# Designing a minibinder against Hvp 13

The target is Hvp 13, or VSH-1 associated protein 2, from Brachyspira.

Target sequence: MIIKSGIGNDEDKLPKRGFPVSIKNKDGKGVYALYEEGFTFVGVALEDAYSYVDFGLKSNCISVCYTGNVNCVAAESLAAGDIVVPSVDGFKKSLDGNGVGIVIRGGNANSHIEVLLKTI

The starting binder is a helical protein of 83 residues: SKYRRMLKRMARRLVSFVEDPFDRAEIYDMVNQFIEHLESKGYSDSEKRELTRRFGKMLIRRFLSPEDYEEGEEFVEYLLRNL

This is the structural model for those sequences.
């Protein structure tokens, strides 16, 4: 299992626990953001990033799981053995057999499932 | 200012619940940043009070154990009442 912390966040797209995370380039620095199409998937957020803008503080740095077994959010009903890809709403079944992980313990849409991530 | 003194008292009280020295240091750093934020903006007194209440509750929920939440929140309200 590989976990990385100490990276700041895109304050406009704060990661949420169990959801896919993109890495973005903001002014020459890598930042974590809630996954979006068109940005590179890097892993699953292990905790929520909270906005502290009303207090004049940056959001908390979070831990992101890059590889290994992780609990994460299903965007749709998924079963053990499904190959998954990230989406804005969680993980979905891959339609072409290419993906970022495999479901170990499935579940219904919007539930937490267990995925073995095999990221870059 | 009266908010600066009050917030420093808040920080000292909240860190007394916390054993981890890195968490203690983070509380102080966050409080210092919040003090600077309040002093650099043109908030009304009622806005400062509400922001302080929200800030105190956030620190409590993030750093204190659940069995200490009520005591922490009571202290924040005590400070605001005696401000």

It sits against a target loop bearing Tyr52, Asp54, Phe55 and Leu57. All structures and binding outcomes here come from computation, not measurement. Each round edits the template, the best binder so far, and residues belong to the binder unless marked as the target's.

## Round 1

Phenylalanine 34 goes to histidine and phenylalanine 55 to leucine. Both originals touch target Phe55. Relative to the template, this variant is predicted to bind far worse. No reliable pose emerges; the edits may weaken a nonpolar cradle around the target's ring.

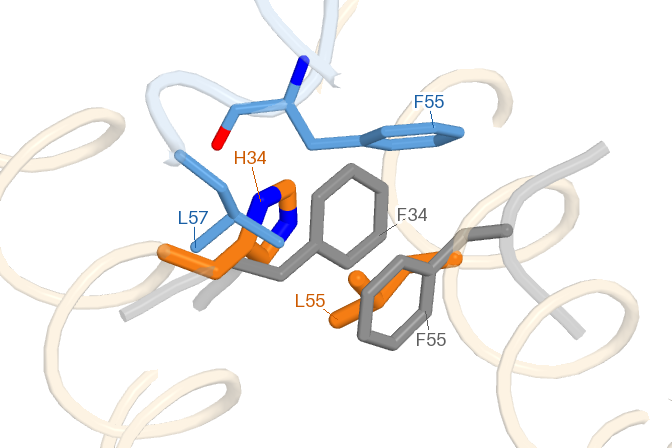
Phenylalanine 34 to histidine and phenylalanine 55 to leucine near target Phe55 and Leu57, with old side chains gray, new ones orange and target residues blue. These views use one predicted model apiece and draw its polar contacts as dashes; only those that persist from model to model count as bonds in the text.

## Round 2

Methionine 30, against target Leu57, goes to phenylalanine, and arginine 62, hydrogen-bonded to target Tyr52, to leucine. Benchmarked against the template, the variant ranks lower for predicted binding. Its placement is uncertain, but leucine cannot supply that hydrogen bond, and phenylalanine may be too bulky.

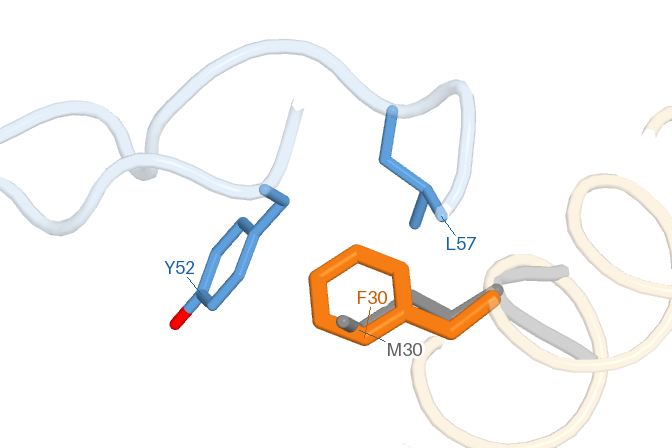
Methionine 30 to phenylalanine, overlaid on the template's pose beside target Tyr52 and Leu57.

## Round 3

Leucine 51 goes to methionine and phenylalanine 55 to histidine, changing two neighbors of target Phe55. Modelled binding moves sharply downward from the template. The complex is poorly defined, perhaps because polar histidine suits this greasy cluster badly.

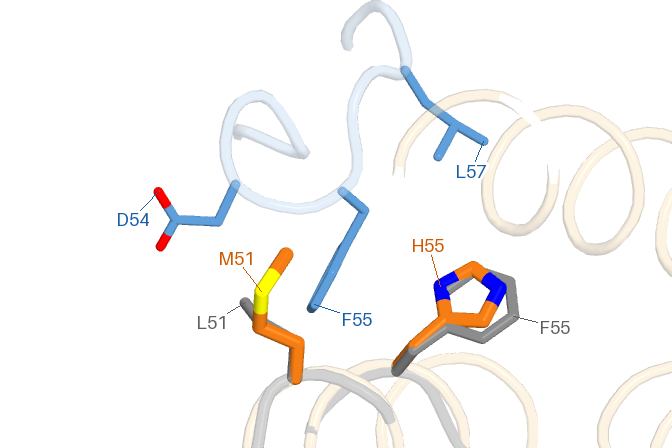
Leucine 51 to methionine and phenylalanine 55 to histidine, overlaid on the template's pose beside target Asp54, Phe55 and Leu57.

## Round 4

Methionine 30, touching target Leu57, goes to valine, and threonine 52, without steady target contact, to serine. This variant is predicted to bind better than the template, and both edits carry forward.

Val30 rests against target Tyr52, while Ser52 stays uninvolved. Glu26 gains a hydrogen bond to target Tyr52 and contact with target Asn60, and Phe34 reaches target Leu57. His37 and Arg54 lose their bonds to target Asp54. The shorter valine may let helix 2 settle toward the tyrosine.

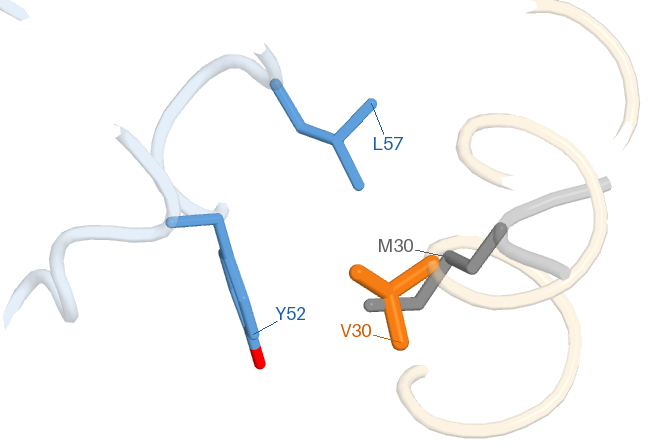
Methionine 30 to valine, with target Tyr52 and Leu57.

## Round 5

Valine 30, against target Tyr52, returns to methionine, and glycine 72, outside the interface, goes to alanine. The variant ranks below the template for predicted binding. Met30 touches target Tyr52 and Leu57, and Arg54 regains its salt bridge to target Asp54, but Glu26 loses its new contacts. This reversal suggests that position 30 drives both rounds, though neither isolates it.

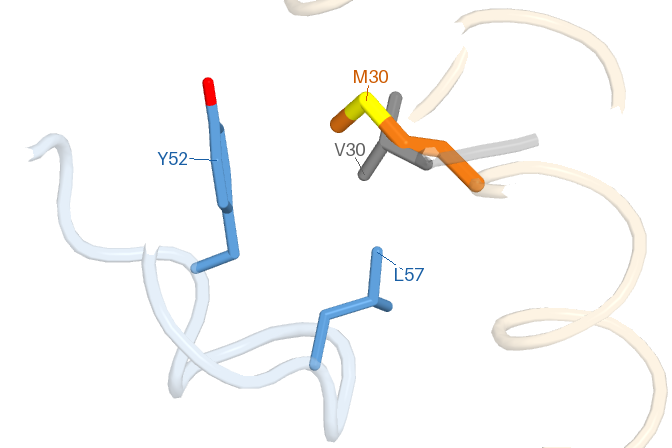
Valine 30 to methionine, with target Tyr52 and Leu57.

## Round 6

Glutamate 26, contacting target Tyr52 and Asn60, goes to proline, and glutamine 33, against target Leu57, to alanine. Modelled binding falls far below the template's, with no dependable pose. Proline may distort helix 2, and alanine offers little packing surface.

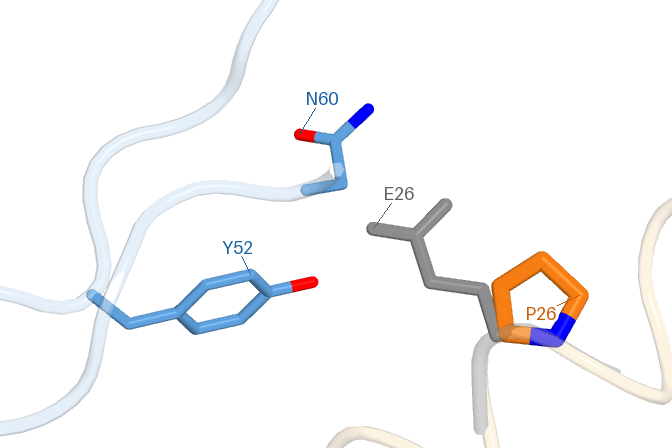
Glutamate 26 to proline, overlaid on the template's pose beside target Tyr52 and Asn60.

## Round 7

Phenylalanine 34, touching target Phe55 and Leu57, goes to leucine. Histidine 37, which hydrogen-bonds to target Phe55's backbone and touches target Gly56 and Leu57, goes to lysine. The variant is expected to bind about as well as the template, which stays. Leu34 only grazes target Leu57, while Lys37 keeps the packing without the bond. A new hydrogen bond from Gln33 to target Lys58's backbone may compensate.

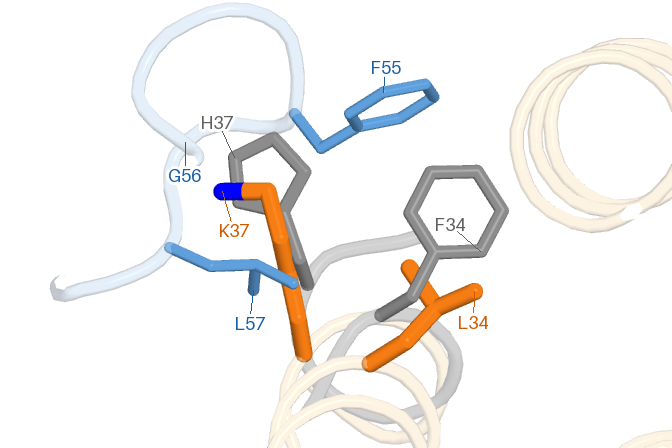
Phenylalanine 34 to leucine and histidine 37 to lysine, with target Phe55, Gly56 and Leu57.

## Round 8

Arginine 62, lying against target Tyr50 and Tyr52 and hydrogen-bonded to the latter, goes to tyrosine. Proline 66, without steady target contact, goes to glutamate. The variant ranks higher for predicted binding and, with both edits, becomes the template.

Tyr62 touches both target tyrosines and hydrogen-bonds to target Ser51's backbone; Glu66 makes no lasting contact. Asp20 gains a salt bridge to target Arg17, while target Tyr50 gains a hydrogen bond with Asp23 and packing from Glu26. Phe34 and His37 release target Leu57. The new ring plausibly anchors the binder toward the tyrosines, although Glu66 could help indirectly.

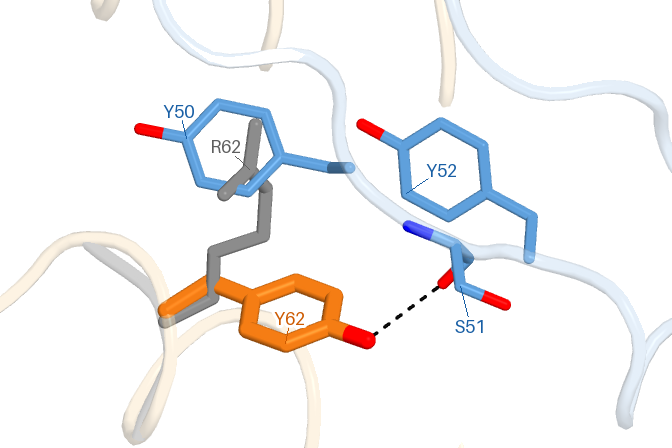
Arginine 62 to tyrosine, with the old binder overlaid on the new pose beside target Tyr50, Ser51 and Tyr52.

## Round 9

Aspartate 20, paired with target Arg17, goes to serine, and glutamate 26, contacting target Tyr50, Tyr52 and Asn60, to aspartate. Computed binding drops steeply from the template, leaving the pose unresolved. Serine lacks the charge for a salt bridge, and aspartate may be too short to reach target Tyr52.

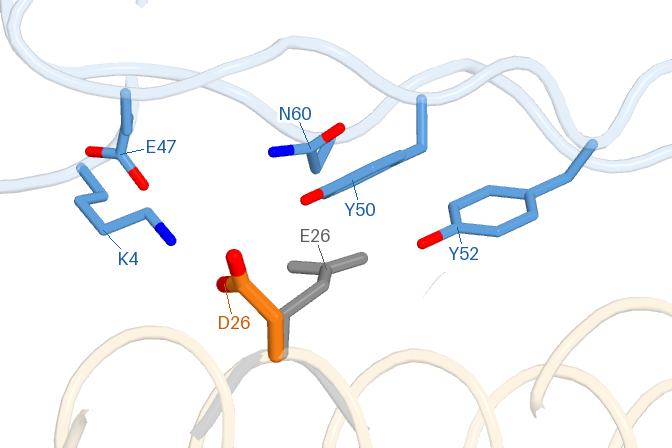
Glutamate 26 to aspartate, overlaid on the template's pose beside target Lys4, Glu47, Tyr50, Tyr52 and Asn60.

## Round 10

Phenylalanine 34, against target Phe55, goes to lysine, and tyrosine 62, contacting target Tyr50, Ser51 and Tyr52, to tryptophan. Relative to the template, this variant is predicted to bind much worse. It cannot be placed reliably; charge in a nonpolar cluster or an oversized ring could be responsible.

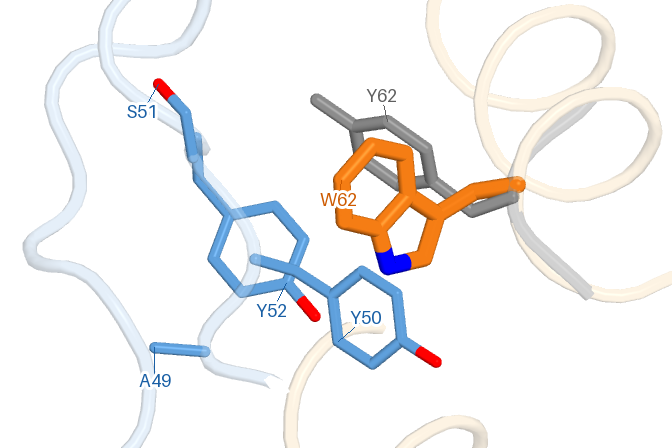
Tyrosine 62 to tryptophan, overlaid on the template's pose beside target Ala49 through Tyr52.

## Round 11

Glutamate 26, hydrogen-bonded to target Tyr52, goes to valine, and arginine 54, against target Phe55, to leucine. The variant ranks far below the template for predicted binding. Its contacts are uncertain, but valine's inability to form that bond is a plausible cause.

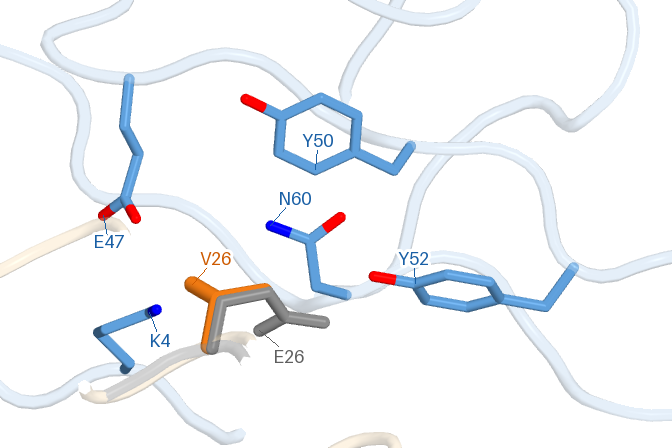
Glutamate 26 to valine, overlaid on the template's pose beside target Lys4, Glu47, Tyr50, Tyr52 and Asn60.

## Round 12

Phenylalanine 55, touching target Phe55, goes to histidine, and phenylalanine 63, touching target Tyr50, to leucine. Modelled binding moves far downward from the template. No trustworthy pose results, possibly because aromatic packing weakens in two places.

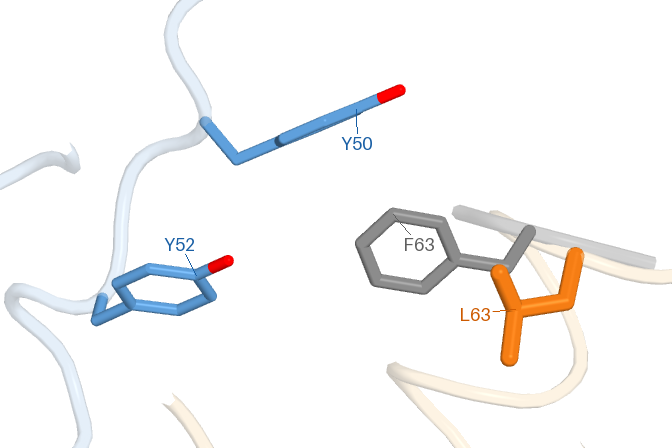
Phenylalanine 63 to leucine, overlaid on the template's pose beside target Tyr50 and Tyr52.

## Round 13

Phenylalanine 22, against target Glu47, goes to glutamate, and tyrosine 62, spanning target Tyr50 through Tyr52, to asparagine. The variant is expected to bind worse than the template. Glu22 puts negative charge near target Glu47, Asn62 touches only target Tyr50, and Asp23 loses its hydrogen bond. Repulsion and thinner packing may both contribute.

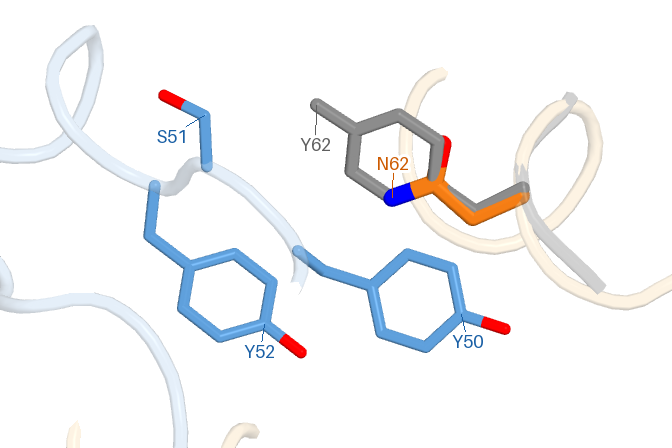
Tyrosine 62 to asparagine, with target Tyr50, Ser51 and Tyr52.

## Round 14

Phenylalanine 34 goes to methionine and phenylalanine 55 to tyrosine; both originals touch target Phe55. For predicted binding, the variant ranks about level with the template, which is retained. Met34 shifts to target Leu57, while Tyr55 maintains the contact with target Phe55. Keeping one residue nonpolar and the other a large aromatic apparently suffices.

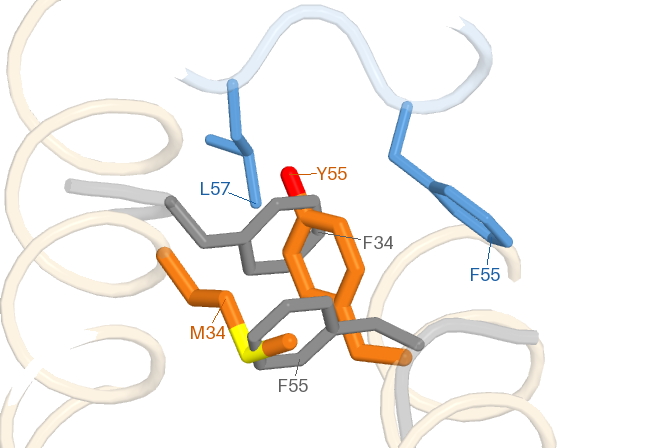
Phenylalanine 34 to methionine and phenylalanine 55 to tyrosine, with target Phe55 and Leu57.

## Round 15

Phenylalanine 22, beside target Glu47, goes to glutamate, and tyrosine 62, spanning target Tyr50 through Tyr52, to glutamine. Computed binding falls far below the template's. Glu22 has no steady partner. Gln62 touches both target tyrosines but hydrogen-bonds to target Tyr52 instead of target Ser51. Asp20 and Asp23 lose their bonds, which Arg54's restored salt bridge to target Asp54 seemingly cannot offset.

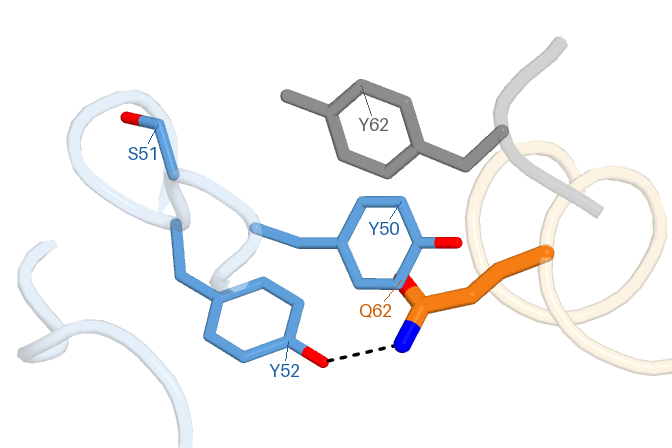
Tyrosine 62 to glutamine, with target Tyr50, Ser51 and Tyr52.

## Round 16

Phenylalanine 55, against target Phe55, goes to leucine, and tyrosine 62, bonded to target Ser51's backbone, to phenylalanine. This variant is predicted to bind far worse than the template. Both positions keep their packing partners, but the hydrogen bond disappears. The missing hydroxyl may matter, as may the lost ring at position 55.

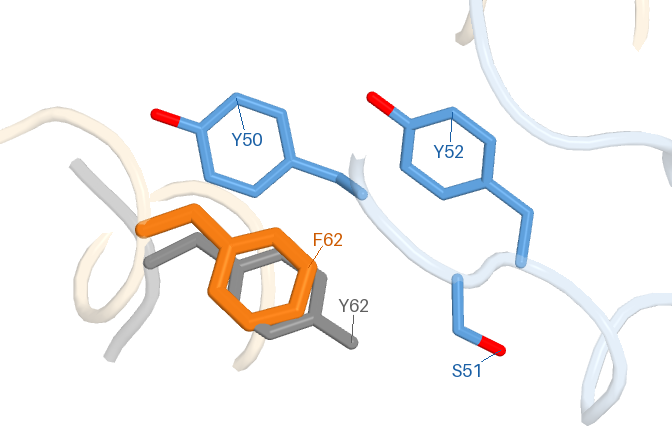
Tyrosine 62 to phenylalanine, with target Tyr50, Ser51 and Tyr52.

## Round 17

Glutamate 26, contacting target Tyr50, Tyr52 and Asn60, goes to serine, and methionine 58, bridging target Tyr52 and Phe55, to isoleucine. Against the template, the variant ranks much lower for predicted binding. Its pose is unclear; both replacements may lack the necessary reach.

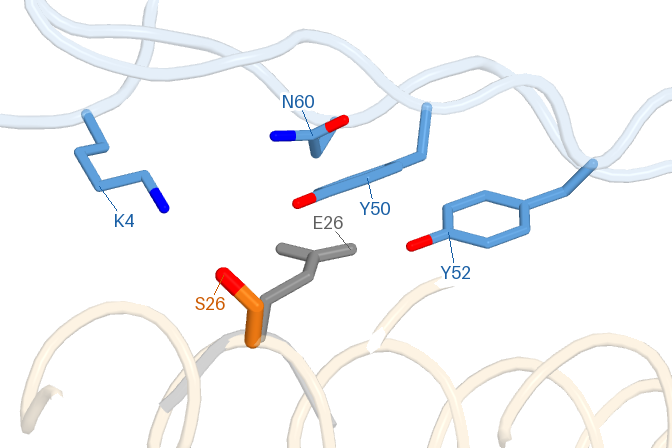
Glutamate 26 to serine, overlaid on the template's pose beside target Lys4, Tyr50, Tyr52 and Asn60.

## Round 18

Phenylalanine 22, against target Glu47, goes to leucine, and phenylalanine 34, against target Phe55, to serine. Computed binding moves sharply downward from the template, without a settled pose. Small, polar serine may leave the nonpolar cluster incomplete, though the leucine could also contribute.

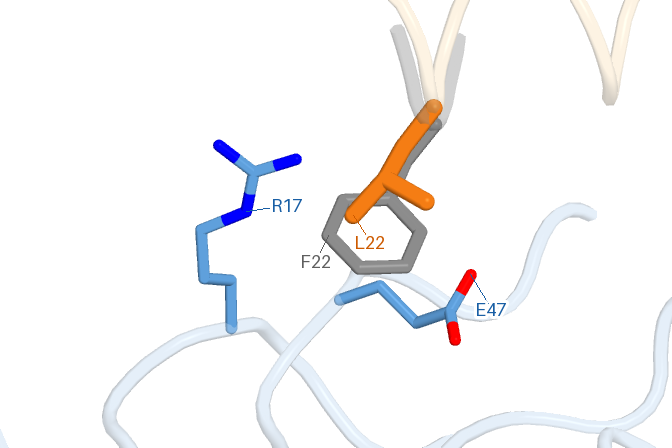
Phenylalanine 22 to leucine, overlaid on the template's pose beside target Arg17 and Glu47.

## What this target wants

The best design comes from round 8, carries Val30, Ser52, Tyr62 and Glu66, and is predicted to bind far better than the start, with a confidently modelled interface.

Final sequence: SKYRRMLKRMARRLVSFVEDPFDRAEIYDVVNQFIEHLESKGYSDSEKRELSRRFGKMLIRYFLSEEDYEEGEEFVEYLLRNL

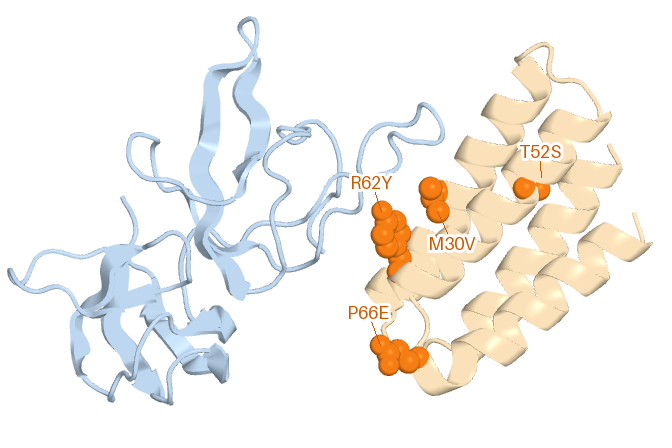
The final complex, with the target pale blue, the binder pale orange and side chains that differ from the start as orange spheres.

The predictions favor covering two aromatic patches, though paired edits make each position's preference an inference. Around target Tyr50 and Tyr52, they favor tyrosine at 62 for its ring and hydroxyl, glutamate at 26 for its reach and hydrogen bond, and compact valine at 30, supported by Asp23 and Phe63. Nearby, Asp20 pairs with target Arg17 and Phe22 lies against target Glu47.

Around target Phe55, they favor a nonpolar residue at 34 and phenylalanine or tyrosine at 55, alongside Leu51, Arg54 and Met58, which links the patches. A salt bridge to target Asp54 appears dispensable.

The predictions argue against polar replacements at 34, histidine or leucine at 55, shorter side chains at 26, negative charge at 22 and giving up Tyr62.